Mutating a nanobody against Nostoc DNA-damage-inducible protein D

Target, DNA-damage-inducible protein D from Nostoc (possibly a single domain): MNTPCGHKYSVVGFANLQGLEISVKEAGTKGRKASALCRKQGIEIERIHDPRFGKVGLYPESVLIEVFSTGQN

Starting nanobody, numbered sequentially along the chain: QLQLVESGGGLVQAGGSMRLSCAASRNSRIRYAGWHRQAPGKQRELVAKILGRYIDYADSVKGRFTISRDNTKNTVYLQMNSLKVEDTAVYYCAATAKDDDDEYWGQGTQVTVSS

All structures and binding effects here are computed, and none is measured.

Step 1. Note: Y54I is expected to leave the complex about as stable as before. In the binder's CDR2, Y54 rests on target I65 and hydrogen-bonds through its backbone to target Q18. Isoleucine loses that bond but packs against target F14, Q18 and I65, while binder L51 and R53 give up some contacts. The gains and losses seem to cancel, and the starting design remains the current lead.

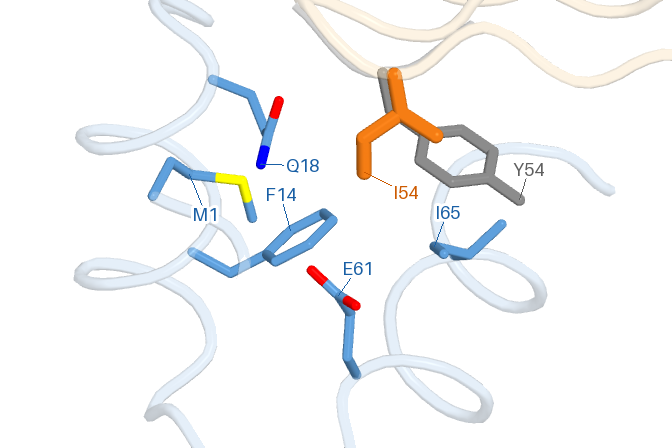
Y54I near target F14, Q18 and I65, with the old side chain in gray, the new one in orange and target residues in blue. These views use one predicted model apiece and draw its polar contacts as dashes; the text counts only contacts that most of the models share.

Step 2. Flag on E103Y: predicted to do little for affinity. The CDR3 glutamate only grazes target G71 and Q72, whereas tyrosine lies against target T70. That extra packing on a loop apparently adds little, so the mutation is dropped.

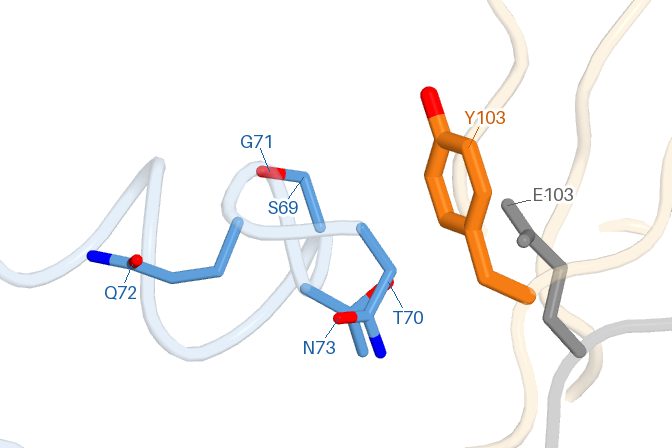
E103Y beside target T70, G71 and Q72.

Step 3. For the binder in complex with the target, R29D with R31F is a predicted affinity-enhancing change. In CDR1, R31 touches target L20, hydrogen-bonds to the target E21 backbone and forms a salt bridge with target E26, but it sits near the like charge of target K30. Phenylalanine trades the polar interactions for packing against target L20, E26, K30 and F68, and binder T96 gains contacts with target F68 and T70. A ring plausibly suits this partly hydrophobic patch and relieves the repulsion. Binder position 29 has no lasting contact before or after, but neither mutation is tested alone, so the credit stays with the pair. Both enter the current lead.

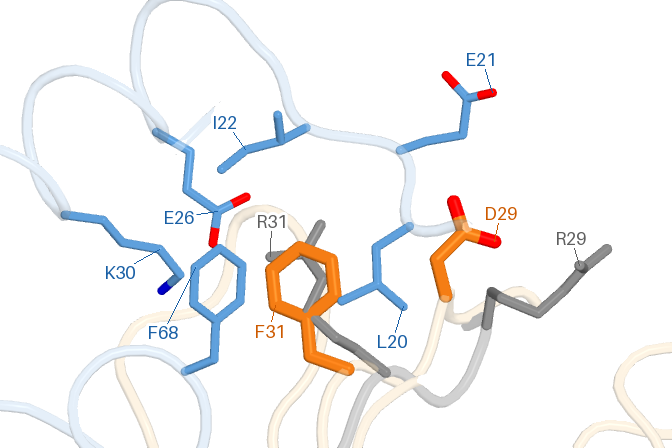
R31F and R29D, shown with target L20, E26, K30 and F68.

Step 4. D101Y on the target: a large predicted impairment. In CDR3, D101 lies against target Q72, and their backbones share a hydrogen bond. The tyrosine variant cannot be placed reliably on the target, so there are no new contacts to explain the loss. D101 stays.

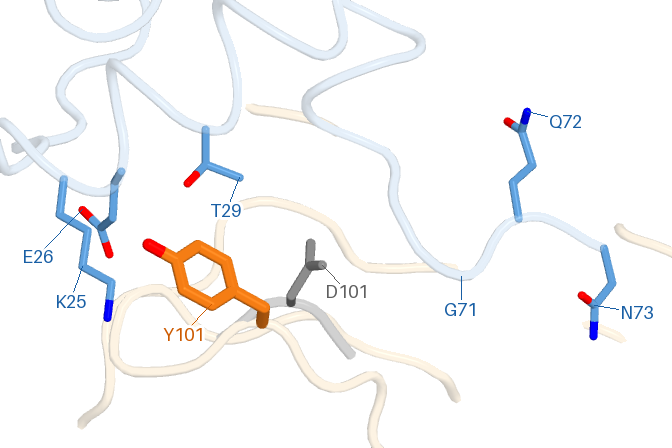
D101Y with target E26, T29 and Q72.

Step 5. Note: L51I is expected to strengthen the complex. The CDR2 leucine contacts target F14, I65 and F68, and isoleucine keeps I65 and F68. Elsewhere, binder F31 reaches target I22 and binder R53 regains a backbone hydrogen bond with target Q18, although binder T96 loses its contacts. Branching closer to the backbone may let the neighboring residues settle better. I51 joins the current lead.

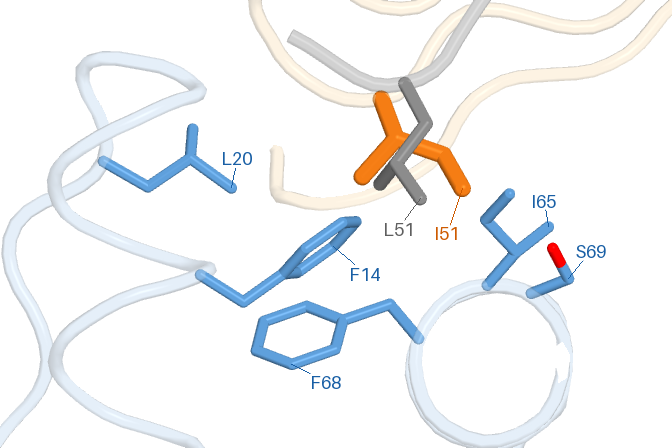
L51I with target F14, I65 and F68.

Step 6. Flag on I51V: a predicted affinity loss. Valine keeps target F68 and touches target F14, but lets go of target I65. It branches like isoleucine and is a carbon smaller, so it probably fills this hydrophobic patch less well. A restored hydrogen bond from binder T96 to the target F68 backbone does not appear to compensate, and I51 is kept.

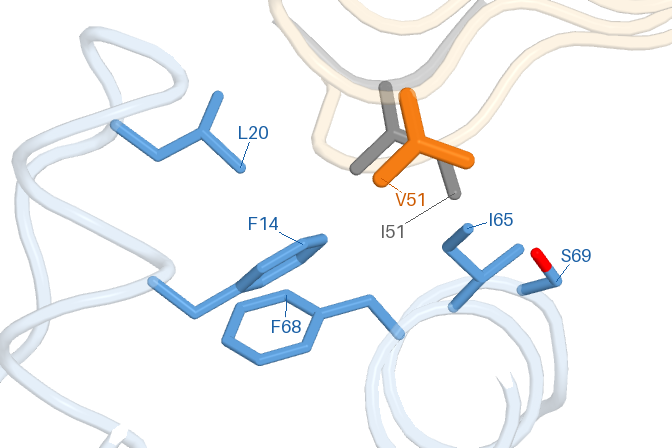
I51V among target F14, I65 and F68.

Step 7. For the bound nanobody, D101Q is modelled as roughly affinity-neutral. Glutamine preserves the backbone hydrogen bond with target Q72 and removes a negative charge near target E26, but no longer packs against Q72. The aspartate's charge therefore looks dispensable. The current lead is unchanged.

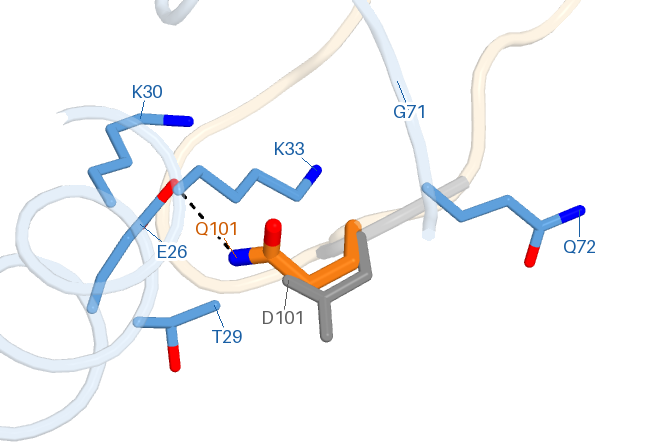
D101Q near target E26, K30 and Q72.

Step 8. K98R on the target: a computed impairment. The CDR3 lysine only brushes target E21, S23 and E26, while arginine packs against E21 and hydrogen-bonds to its backbone. These added contacts do not explain the decline. K98 stays.

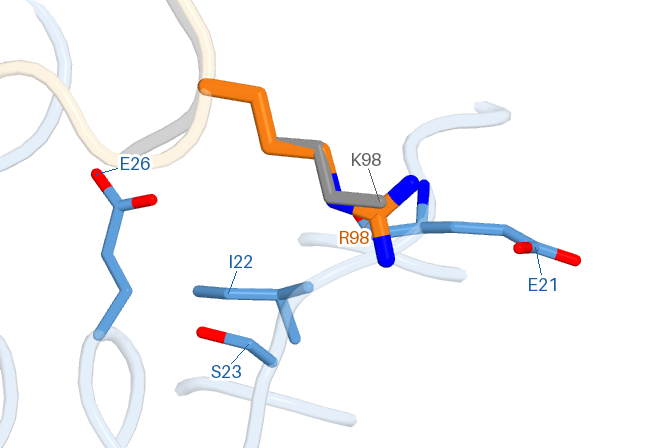
K98R beside target E21, S23 and E26.

Step 9. Note: Y54H with A97N is expected to weaken the complex greatly. Histidine retains tyrosine's contacts with target Q18 and I65. In CDR3, A97 skims target E26, and asparagine finds no stable partner. Binder D99 loses its hydrogen bond to target S23, though binder K98 and D101 gain contacts. A more polar ring against target I65 or a disturbed CDR3 could be responsible, but the effects cannot be separated. Neither mutation is kept.

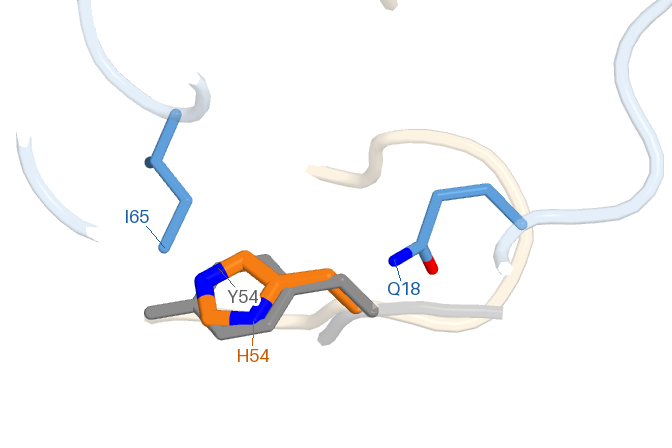
Y54H with target Q18 and I65.

Step 10. Flag on I51P with D101P: a large predicted affinity loss. In the current lead, I51 packs against target I65 and F68, and D101 pairs backbone to backbone with target Q72. The double mutant has no dependable bound structure. Proline restricts the backbone and lacks an amide hydrogen, so it could disrupt either site. Both mutations are discarded.

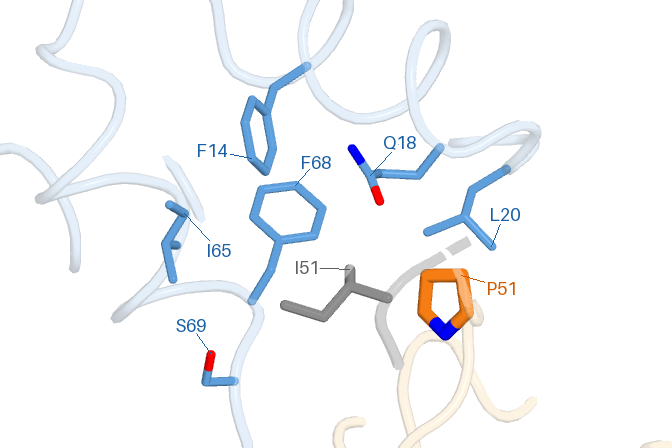
I51P with target F14, I65 and F68.

Step 11. For the binder on this target, Y32T is computed to enhance affinity. The CDR1 tyrosine leans on target S69, whereas threonine hydrogen-bonds to the target F68 backbone. Binder H36 now bonds to target T70, binder K49 meets target S69, and binder Y54 packs against target Q18. The smaller side chain may let this face of the nanobody seat more closely, even though binder F31 loses touch with target I22, E26 and K30. T32 is carried into the current lead.

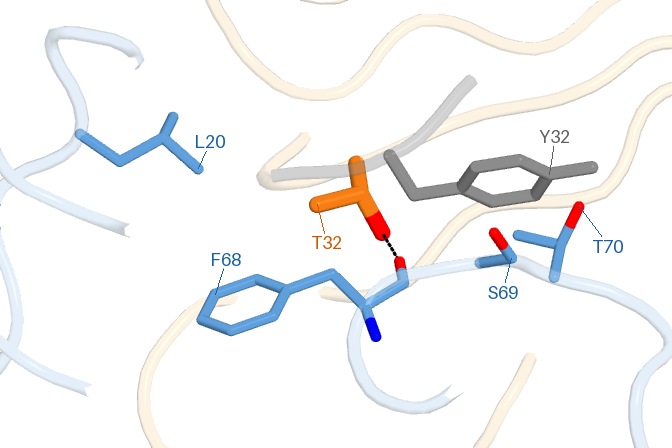
Y32T beside target F68, S69 and T70.

Step 12. Y54T with D99T on the target: a severe predicted impairment. T54 adds a hydrogen bond to target Q18 but loses the ring's packing against target Q18 and I65. In CDR3, T99 removes a like charge near target E26 but forfeits the hydrogen bond to target S23. Either loss could outweigh the gains, and neither mutation is adopted.

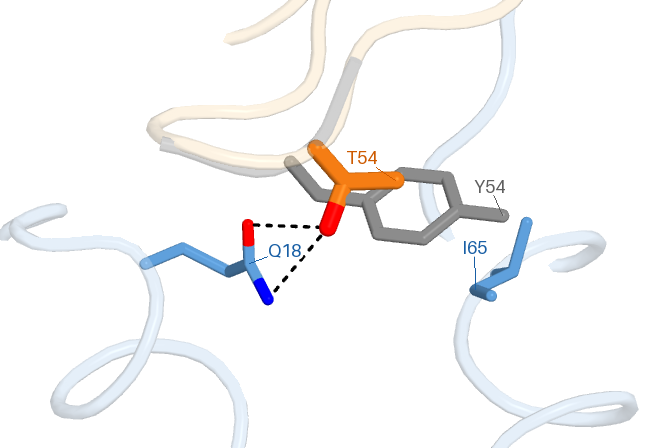
Y54T near target Q18 and I65.

Step 13. Note: F31L with T32F is expected to weaken the complex substantially. Leucine keeps target L20 but exchanges target F68 for I22. F32 rests on target S69, as the original tyrosine does, and loses threonine's bond to the target F68 backbone. The contacts that binder H36, K49 and Y54 gain in step 11 also vanish. This fits a preference for a small residue at binder position 32, although F31L may share the blame. The current lead stands.

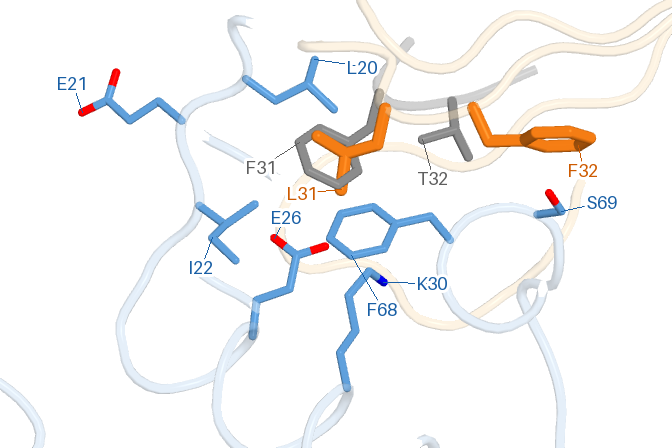
F31L and T32F with target L20, I22, F68 and S69.

Step 14. Flag on R53K: essentially no predicted change in affinity. Lysine loses the CDR2 arginine's hydrogen bond to the target L17 backbone, while keeping both the backbone pairing and the packing with target Q18. That suggests the L17 bond contributes little. With no gain, R53 remains.

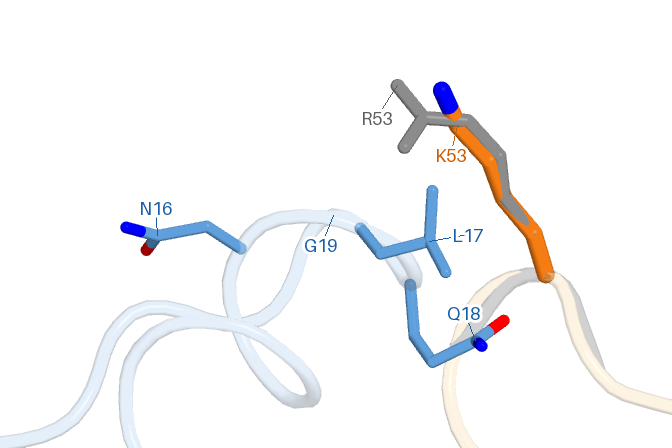
R53K beside target L17 and Q18.

Step 15. For the bound nanobody, F31H with Y54W is modelled as a strongly affinity-reducing change. Histidine still touches target L20 and adds a hydrogen bond to the target E21 backbone, but leaves target F68. Tryptophan reproduces tyrosine's contacts with target Q18 and I65, and binder K49 no longer packs against target S69. Poorer hydrophobic packing at binder position 31 is a reasonable guess, though tryptophan's bulk cannot be excluded. Both are dropped.

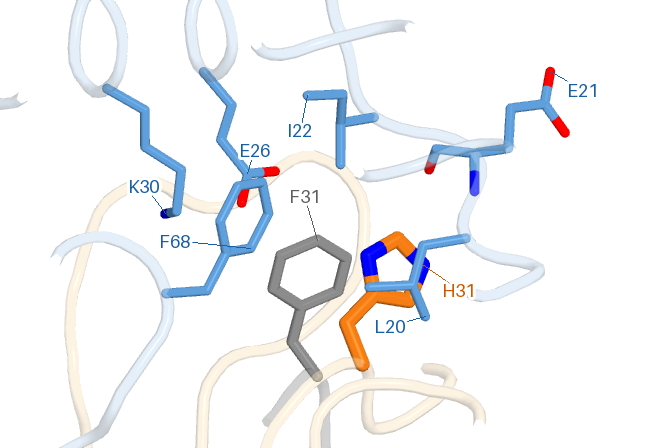
F31H with target L20, E21 and F68.

Step 16. A33Q on the target: a large computed impairment. This CDR1 alanine is just within reach of target T70, and glutamine makes no persistent contact. Binder H36 loses its bond to T70, and binder K49 and Y54 stop packing against target S69 and Q18, respectively. The longer side chain may unsettle the fit reached in step 11, despite extra packing by binder F31 and T32. A33 stays.

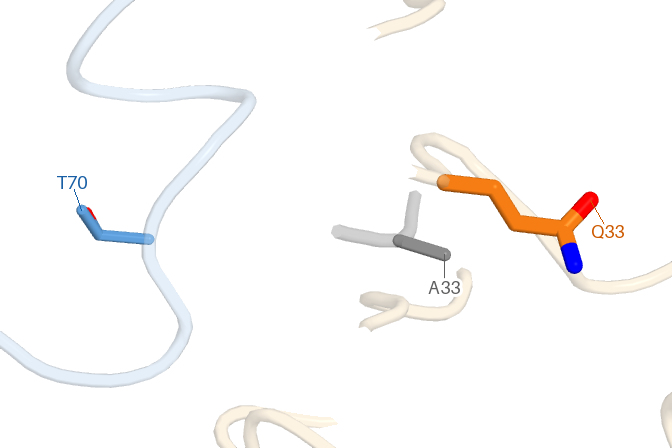
A33Q next to target T70.

Step 17. Note: K98R, now on a lead carrying T32, is expected to leave the complex about unchanged. Here lysine packs against target E21 and forms a salt bridge with it, and arginine replaces these with a hydrogen bond to the E21 backbone. The contrast with step 8 suggests that the effect depends on the surrounding design, though arginine helps in neither setting. K98 is retained.

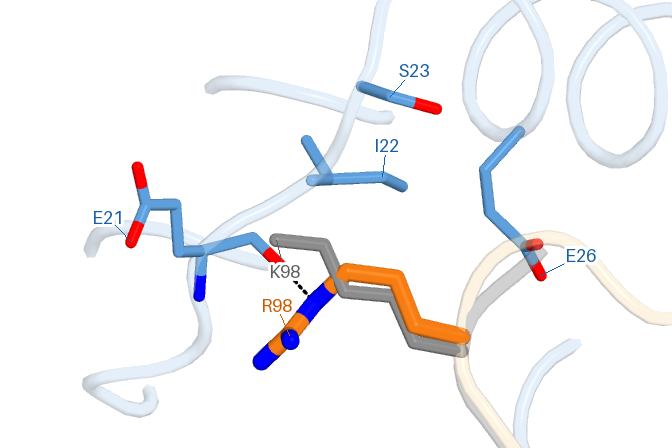
K98R with target E21, I22, S23 and E26.

Step 18. Flag on Y54F: a predicted wash for affinity. Phenylalanine keeps the backbone hydrogen bond to target Q18 and the contact with target I65. It stops packing against Q18, while binder F31 picks up target E26. The tyrosine hydroxyl seems unnecessary, but removing it brings no advantage, and Y54 stays.

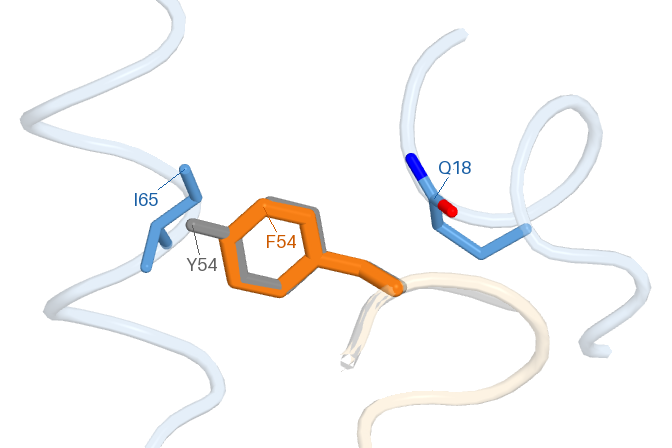
Y54F beside target Q18 and I65.

The best design overall is the lead from step 11, carrying R29D, R31F, Y32T and L51I. It is predicted to bind far better than the starting nanobody, and its interface is modelled with confidence.

Final nanobody: QLQLVESGGGLVQAGGSMRLSCAASRNSDIFTAGWHRQAPGKQRELVAKIIGRYIDYADSVKGRFTISRDNTKNTVYLQMNSLKVEDTAVYYCAATAKDDDDEYWGQGTQVTVSS

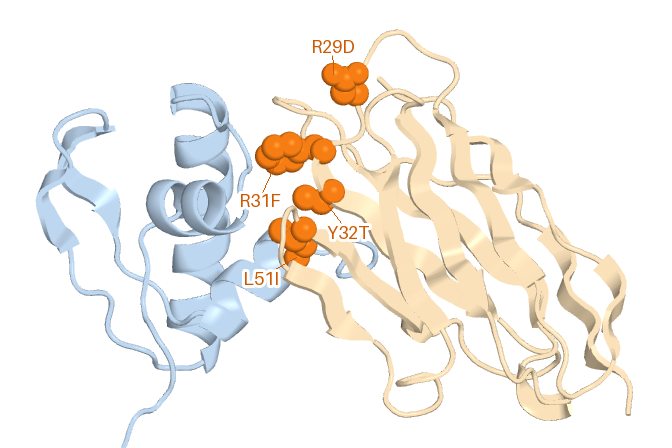
The whole final complex, with the target in pale blue, the binder in pale orange and the side chains that differ from the start as orange spheres.

Against this target, the predictions favor hydrophobic cover over target L20, I65 and F68. On the binder, that means phenylalanine at 31 (introduced together with D29) and isoleucine at 51, ahead of leucine or valine. Binder position 54 appears to want a side chain that packs against target I65, with tyrosine, phenylalanine and isoleucine faring alike. Small residues are favored at binder 32 and 33: threonine to bond with the target F68 backbone, and alanine beside it, probably leaving room for binder K49 and H36 to reach target S69 and T70.

Around this core, the favored design holds target Q18 through the backbones of binder 53 and 54, with arginine or lysine acceptable at 53. It also pairs binder K98 with target E21 and binder D99 with target S23, and aspartate or glutamine serves at binder 101. The predictions argue against A33Q, I51V and D101Y, and offer no reason to choose K98R. They also disfavor Y54H with A97N, I51P with D101P, Y54T with D99T, F31L with T32F, and F31H with Y54W, although those warnings apply only to the pairs as tested.